The target is a type II toxin-antitoxin system HicB family antitoxin from an Anaerolineae bacterium.

Target sequence: MNNNPQHDLAYYLTLPYTIEVIADEDGGWFVHIPLLEGCMSQGDTWEEVLEMINDAKEGWLWVALKYGHIIPEPSVIEMQALQVE

Starting antibody Fv, numbered sequentially along each chain: VH: DVQLQESGPSLVKPSQTLSLTCSVTGDSITSDYWSWIRKFPGNRLEYMGYVRPDGYTYYNPSLKSRISITRDTSKNQYYLDLNSVTTEDTATYYCANVLKGYWGQGTLVTVSA VL: DIVLTQSPATLSVTPGNSVSLSCRASQSVSVILHWYQQKSHESPRLLIKYASILHSGIPSRFRGRGRGTRFRLSINSVETEDFGMYFCQQIFSDPSTFGGGTKLEIK

Modelled complex:
């Protein structure tokens, strides 16, 4: 648990947070980052939704850093899985 | 279920101090930032200030010499004092946690001789 | 102080049509901007936080977009319950500031 953020926004933006994308019945995409509670967005195309969730992540993390909220980090297992495929 | 409720007088005379209370239920006032915001006739909103979990306060510079925000953690209440009011301070006053989207009902305070 | 300019001041729409509301900041606020709805005699209701995050319980017909100085709130297929005032708020820089509002009214 990180009670004293020792890192800046740039650090957290490099972490490999899992992004979940779900097709919306109305022809779009719903997207969120499960580890960052409430960090979610939506878009009409795959490329748009990735841009929108990255913006949402930046906002979420910025506020957490400014106001001292706890920022969960991806586990070591998640980071290693990205390396090996 | 978080609720915020403003209370205090609806009429204040010029040059007096406007004093309001925000009662919070469902969350602790020491757990986050808690704000006062007012809405003037004509729909203009003004952010007045906040109190932090550690008790530090921030005040809008436009109000700095007149505003005080305090709290009583045992009652889970925080307060607004606005000194030396004029008719220009007539507004609906809200307590709020803008990060979480919690707002009170608002209370209209009229400043009139 | 960062000035937020909302346009149009009033927007008349027939229910079922879609609308887009604009909020422009005098300097960059990154994505640190909220959208609110306020109906007569009610408190503000948070719709969108951080430019694009739909607040819990808000219908998906509301969408926010933007970063920097230009932001938009879209409402797809406006319903009769959507009429009222809409405000943007930046919390990037103290003091936080609000836009002047857009009134959404029935045509």
């Amino acid at each position: 648990m990180n009670n004293n953020p020792q890192h800046d926004l740039a650090y957290y933006l490099t972490l490999p947070y899992t992004i979940e994308v779900i097709a919306d019945e109305d022809g779009g995409w719903f997207v969120h980052i499960p580890l960052l509670e409430g960090c979610m967005s939506q878009g009409d195309t795959w490329e748009e939704v990735l841009e929108m969730i990255n913006d949402a992540k930046e906002g979420w993390l910025w506020v957490a850093l400014k106001y001292g909220h706890i920022i969960p980090e991806p586990s070591v297992i998640e980071m290693q899985a990205l390396q090996v495929e | 279920d978080v609720q915020l409720q403003e209370s205090g007088p609806s009429l204040v005379k010029p040059s007096q101090t406007l004093s309001l209370t925000c009662s919070v239920t469902g969350d602790s006032i020491t757990s986050d930032y808690w704000s006062w915001i007012r809405k003037f006739p004509g729909n203009r909103l003004e952010y007045m200030g906040y109190v932090r979990p550690d008790g530090y306060t921030y005040y809008n510079p436009s109000l700095k010499s007149r505003i005080s925000i305090t709290r009583d953690t045992s009652k889970n209440q925080y307060y607004l004092d606005l000194n030396s009011v004029t008719t220009e301070d007539t507004a609906t006053y809200y307590c709020a946690n803008v990060l979480k989207g919690y707002w009170g009902q608002g209370t209209l305070v009229t400043v009139s001789a | 102080d960062i000035v937020l300019t909302q346009s149009p001041a009033t927007l008349s729409v027939t229910p079922g049509n879609s609308v887009s509301l604009s909020c422009r900041a005098s300097q960059s606020v990154s994505v640190i901007l909220h959208w609110y709805q306020q109906k007569s005699h009610e408190s503000p209701r948070l719709l969108i936080k951080y430019a694009s995050i739909l607040h819990s319980g808000i219908p998906s017909r509301f969408r926010g977009r933007g970063r920097g100085t230009r932001f938009r709130l879209s409402i797809n297929s406006v319903e009769t319950e959507d009429f009222g005032m809409y405000f943007c708020q930046q919390i990037f820089s103290d003091p936080s500031t609000f836009g002047g509002g857009t009134k959404l009214e029935i045509k």

All structures and binding changes here are predicted by computer, not measured.

## Mutant 1: heavy-chain D32E

Heavy-chain D32, in CDR-H1, hydrogen-bonds to target H69. Is D32E predicted to reduce binding?

Result: Yes, it reduces it, and the mutant cannot be placed reliably on the target. Glutamate keeps the charge but adds a carbon, so it may overreach the histidine. The starting design stays.

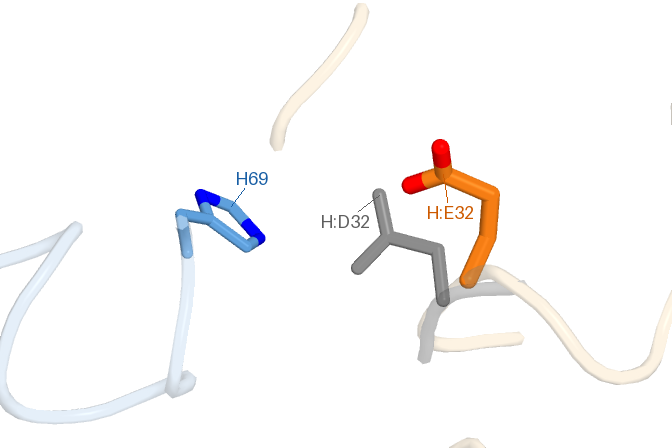
Heavy-chain D32E, overlaid on the earlier design's pose near target H69, with the old side chain gray, the new one orange and target residues blue. In every panel, a dashed line is a polar contact in that particular model; only those that persist from model to model count as bonds in the text.

## Mutant 2: heavy-chain Y33K

Heavy-chain Y33, also in CDR-H1, rests against target Y67. Can the Y33K mutant out-bind the starting design in the model?

Result: No, it falls short, and its position on the target is uncertain. A flexible, charged lysine is probably a poor substitute for a flat ring against another tyrosine. Y33 stays.

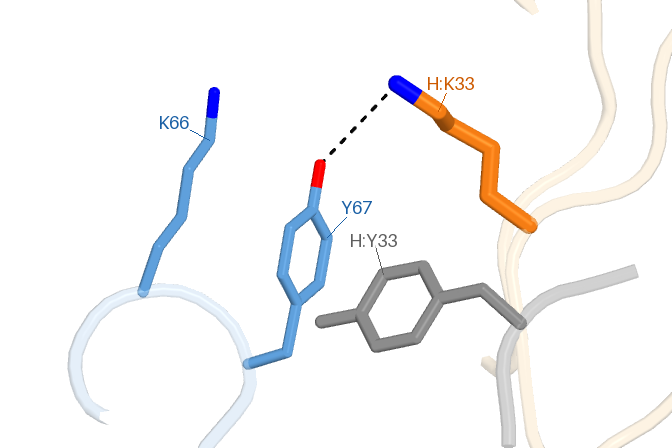
Heavy-chain Y33K with target K66 and Y67.

## Mutant 3: light-chain S52N

Light-chain S52, in CDR-L2, only grazes target M40, S41, M52 and A56. What impact does S52N have on predicted binding strength?

Result: It increases. The asparagine hydrogen-bonds to target S41 and the backbone of M52, and also packs against M52. Its amide seems to reach polar partners that serine is too short to engage. S52N is carried forward.

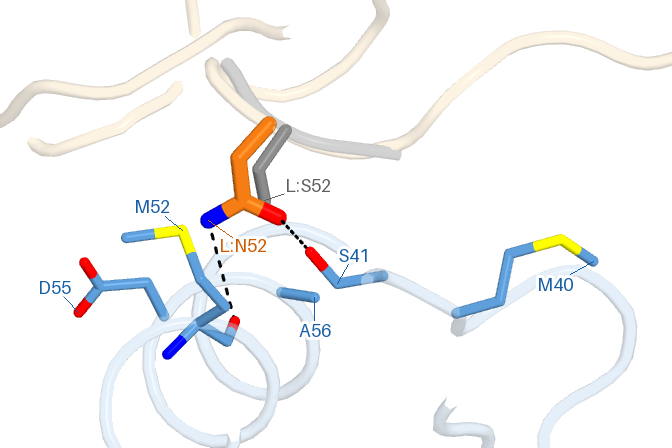
Light-chain S52N with target M40, S41, M52, D55 and A56.

## Mutant 4: heavy-chain D32N

What does D32N do to predicted affinity, given that heavy-chain D32 hydrogen-bonds to target H69?

Result: It lowers it. The asparagine makes no lasting contact with the target. Elsewhere, heavy-chain L99 gains packing on target V63, and light-chain R63 loses it on target Q42. Asparagine is about the size of aspartate but neutral, which suggests that the charge matters. D32 stays.

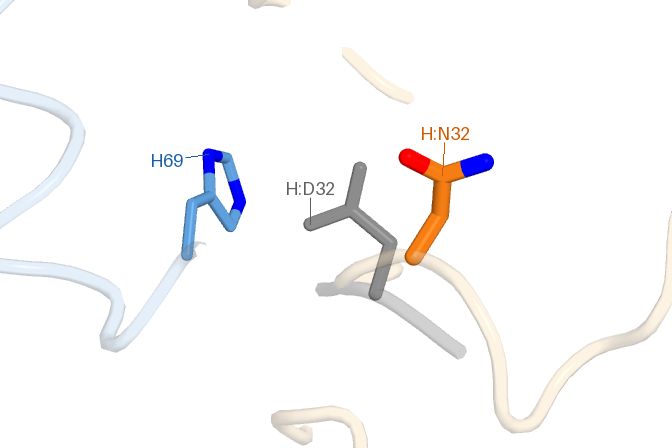
Heavy-chain D32N with target H69.

## Mutant 5: light-chain N52D

Light-chain N52 hydrogen-bonds to target S41 and the M52 backbone, and packs against M52. What is the predicted binding outcome of N52D?

Result: A large reduction, with no dependable bound arrangement. Aspartate lacks the amide's hydrogen-bond donor and would bring a negative charge near target D55. Either could explain the loss. N52 stays.

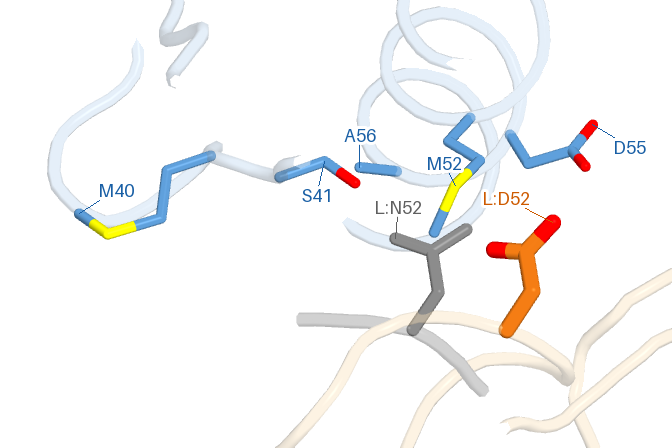
Light-chain N52D with target M40, S41, M52, D55 and A56.

## Mutant 6: light-chain S30R

Light-chain S30, in CDR-L1, just brushes target E58. How would binding shift with S30R?

Result: It is predicted to strengthen. The arginine forms a salt bridge with target E58, and neighbouring light-chain V31 now packs against that glutamate. A long, positive side chain appears well suited to this acidic part of the helix. S30R joins S52N in the best design so far.

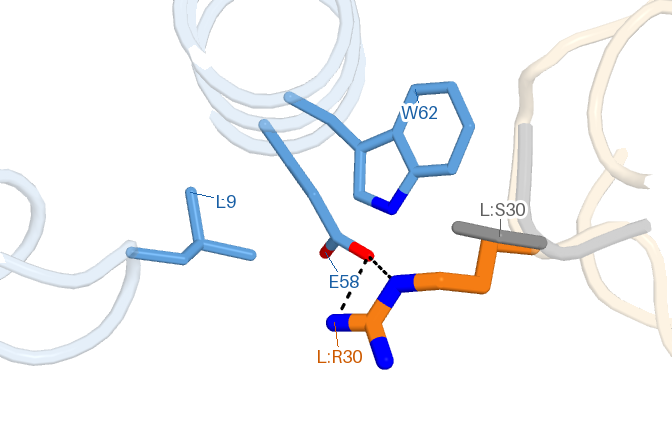
Light-chain S30R with target L9, E58 and W62.

## Mutant 7: light-chain N52Q

The amide of light-chain N52 sits at target S41 and M52. Does N52Q reduce modelled binding?

Result: Yes, it does. Glutamine keeps the hydrogen bonds and packing, and also reaches target A56. Light-chain R65 gains a hydrogen bond to the target Q42 backbone, while light-chain V31 and R63 lose their packing on target E58 and Q42, respectively. The local contacts do not explain the decline, though the longer side chain may nudge the interface out of place. N52 stays.

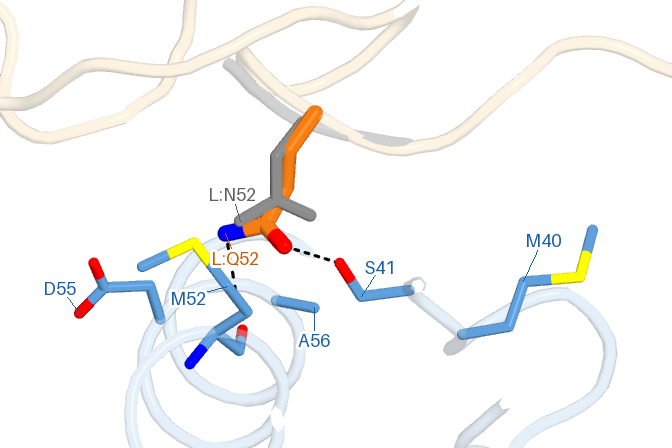
Light-chain N52Q with target M40, S41, M52, D55 and A56.

## Mutant 8: heavy-chain D32T

In the model of the best design so far, heavy-chain D32 only skims target H69. Can the D32T mutant be expected to out-bind that design?

Result: No, it falls short, even though threonine hydrogen-bonds to H69. Heavy-chain Y50 and L99 and light-chain I91 gain contacts with target Y67, V63 and K66, respectively. However, light-chain R67 loses its salt bridge to target E58, and light-chain V31 and R63 lose packing.

A hydrogen bond to H69 is apparently not enough. Taken together, the glutamate, asparagine and threonine mutants suggest a preference for a side chain that is both short and negative. D32 stays.

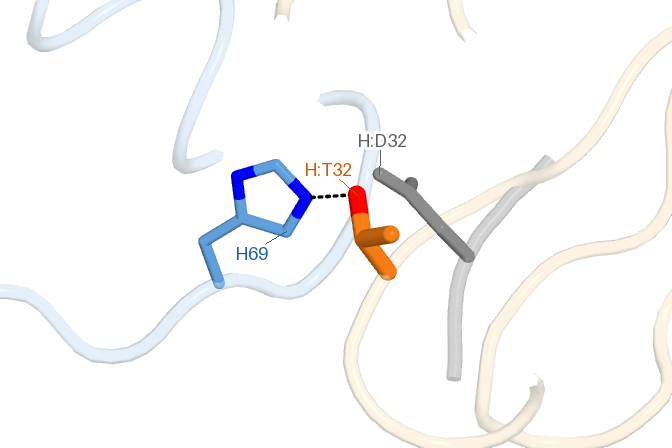
Heavy-chain D32T with target H69.

## Mutant 9: light-chain Y50I

Light-chain Y50, in CDR-L2, lies against G59, W60 and V63 on the target helix. What is the impact of Y50I on computed binding strength?

Result: It increases greatly. Isoleucine packs only against target G59. Light-chain R65 gains a hydrogen bond to the target Q42 backbone, while light-chain V31 and R63 lose their packing on target E58 and Q42.

These contacts do not account for so large a gain. Glycine has no side chain and lets a partner approach closely, so a compact hydrophobic residue may settle there better than a bulky ring. Y50I is carried forward with S30R and S52N.

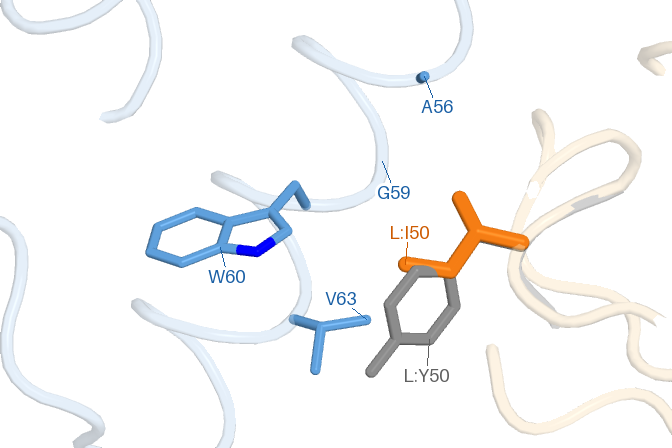
Light-chain Y50I with target A56, G59, W60 and V63.

## Mutant 10: light-chain I32L

Light-chain I32, in CDR-L1, packs against target G59, W62 and V63. What does I32L do to modelled affinity?

Result: It leaves it about the same. Leucine retains only the W62 contact, while light-chain D94 gains a salt bridge to target K66. These changes may offset each other, or packing on W62 may be what matters most here. I32 stays.

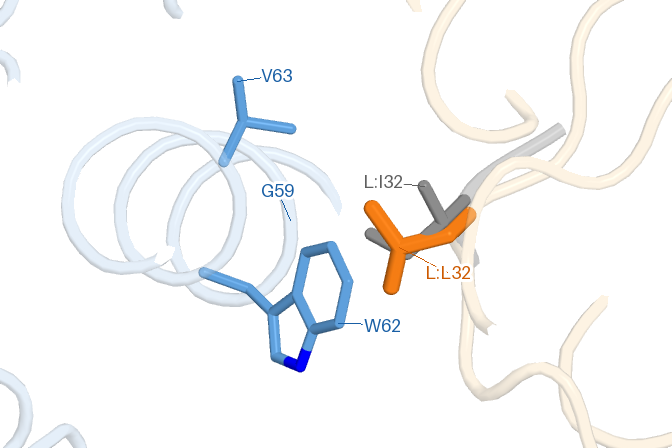
Light-chain I32L with target G59, W62 and V63.

## Mutant 11: light-chain N52S

Light-chain N52 now hydrogen-bonds to target S41 through both backbone and side chain, and still bonds to and packs against target M52. What is the computed binding outcome of N52S, a return to the starting residue?

Result: A reduction. Serine loses those hydrogen bonds and barely reaches target M40, M52 and A56. Nearby contacts rearrange: light-chain I50 and L54 gain packing, R67 swaps target E58 for E51, and V31 and R65 lose contacts with target D55 and Q42.

Serine seems too short, glutamine too long and aspartate unsuitably charged. N52 stays.

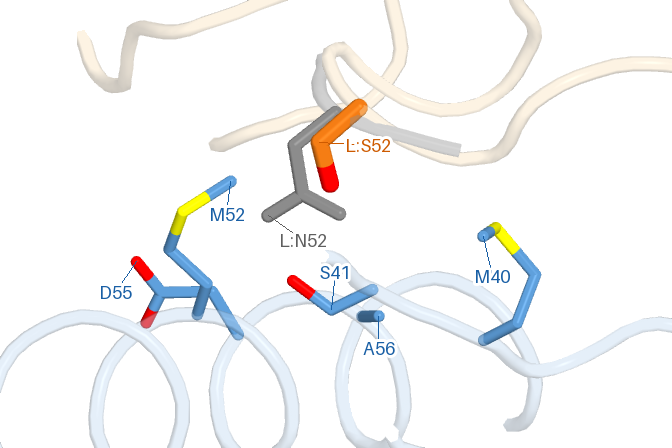
Light-chain N52S with target M40, S41, M52, D55 and A56.

## Mutant 12: light-chain I53N

Light-chain I53, in CDR-L2, sits against target A56. How would binding shift if the binder took on I53N?

Result: It is expected to weaken. The asparagine leaves A56, hydrogen-bonds to the backbone of target G38 and packs against target M40. The new bond probably does not repay the cost of putting a polar group in a hydrophobic spot. I53 stays.

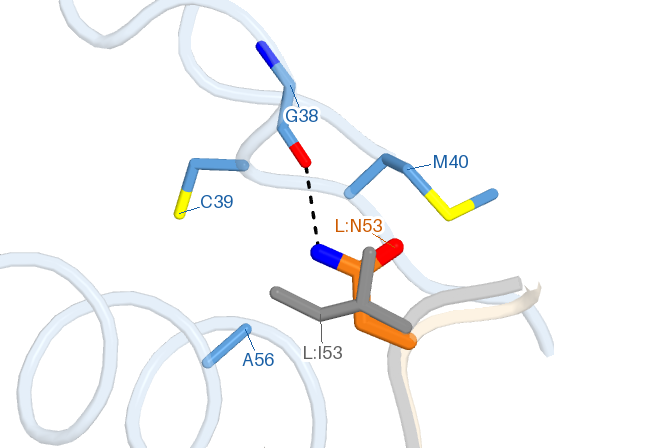
Light-chain I53N with target G38, C39, M40 and A56.

## Mutant 13: light-chain F92Y

Light-chain F92, in CDR-L3, packs against target W62. Does F92Y reduce predicted binding?

Result: No, binding holds. Tyrosine keeps the W62 contact, and its backbone hydrogen-bonds to target K66 without clear benefit. The added hydroxyl appears to be tolerated but unnecessary. F92 stays.

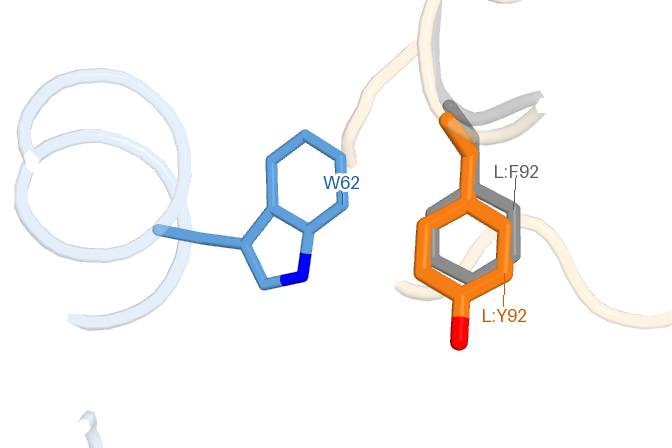
Light-chain F92Y with target W62.

## Mutant 14: light-chain D94E

Light-chain D94, in CDR-L3, makes only glancing contact with target K66. Can the D94E mutant out-bind the best design so far in the prediction?

Result: No, it roughly ties. Glutamate is just as loosely engaged with K66. The charges are complementary, but the extra length produces no firm salt bridge, perhaps because both side chains remain mobile. D94 stays.

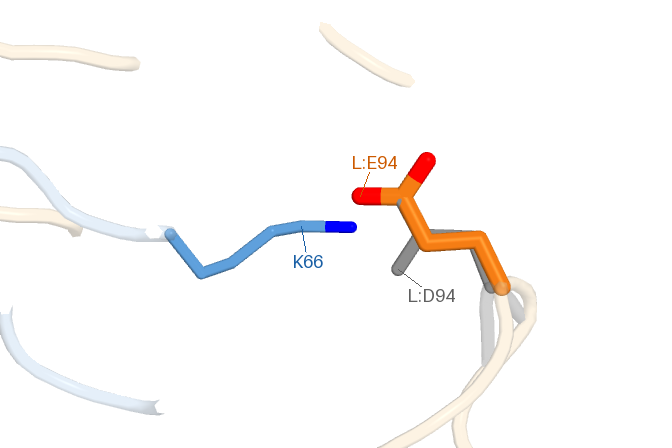
Light-chain D94E with target K66.

## Mutant 15: light-chain F92L

The ring of light-chain F92 rests on target W62. What impact does F92L have on modelled binding strength?

Result: It is essentially unaffected. Leucine also packs against W62, suggesting that this contact depends on hydrophobic surface and does not need an aromatic ring. F92 stays.

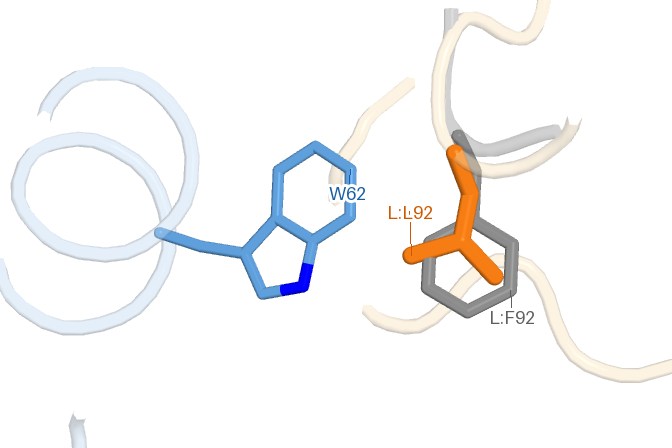
Light-chain F92L with target W62.

## Mutant 16: light-chain F92I

What does F92I do to predicted affinity, with light-chain F92 again starting against target W62?

Result: It leaves it about unchanged. Isoleucine branches closer to the backbone than leucine does, yet it still meets W62. The site appears to accept largely hydrophobic side chains of several shapes. F92 stays.

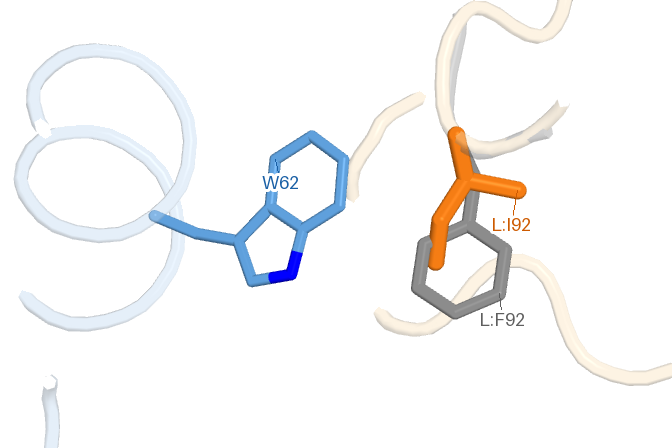
Light-chain F92I with target W62.

## The final design

The best design overall carries light-chain S30R/Y50I/S52N and an unchanged heavy chain. It is predicted to bind far better than the starting design, and its interface is modelled with confidence.

Final sequence: VH: DVQLQESGPSLVKPSQTLSLTCSVTGDSITSDYWSWIRKFPGNRLEYMGYVRPDGYTYYNPSLKSRISITRDTSKNQYYLDLNSVTTEDTATYYCANVLKGYWGQGTLVTVSA VL: DIVLTQSPATLSVTPGNSVSLSCRASQSVRVILHWYQQKSHESPRLLIKIANILHSGIPSRFRGRGRGTRFRLSINSVETEDFGMYFCQQIFSDPSTFGGGTKLEIK

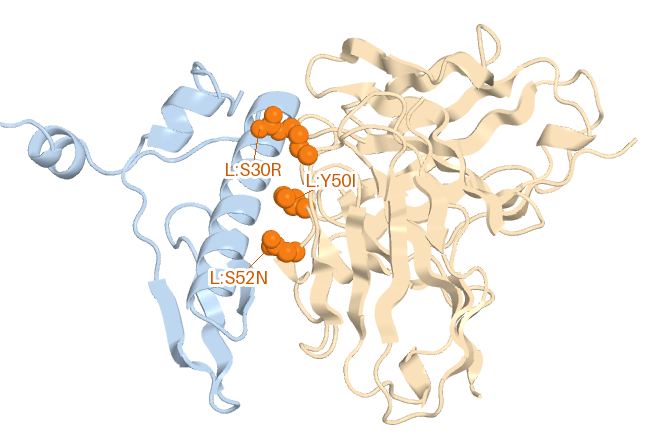
The whole final complex, with the target pale blue, the binder pale orange and the side chains that differ from the start as orange spheres.

## What this target wants from a binder

The predictions favor compact hydrophobic side chains in CDR-L2: isoleucine at light-chain 50 against target G59, which gives the largest gain, and isoleucine at light-chain 53 against target A56. Between them, light-chain 52 does best as asparagine, a neutral amide that appears to be the right length for target S41 and M52. Target W62 is less selective, accepting isoleucine or leucine at light-chain 32 and phenylalanine, tyrosine, leucine or isoleucine at light-chain 92.

The target's acidic residues pair with positive charge. Arginine at light-chain 30 improves predicted binding and reaches target E58. In the light-chain framework, R63 forms a salt bridge with target D44, R65 with E48, and R67 with D55 and E58, although no mutant tests these arginines directly.

On the heavy chain, the predictions favor keeping D32 beside target H69 and Y33 against target Y67, which heavy-chain L99 and light-chain I91 also touch.

They argue most strongly against aspartate at light-chain 52. They also disfavor serine or glutamine there, tyrosine at light-chain 50, asparagine at light-chain 53, lysine at heavy-chain 33, and glutamate, asparagine or threonine at heavy-chain 32. An extra hydrogen bond or a wider contact does not by itself improve predicted binding; size and charge also seem to have to suit the site.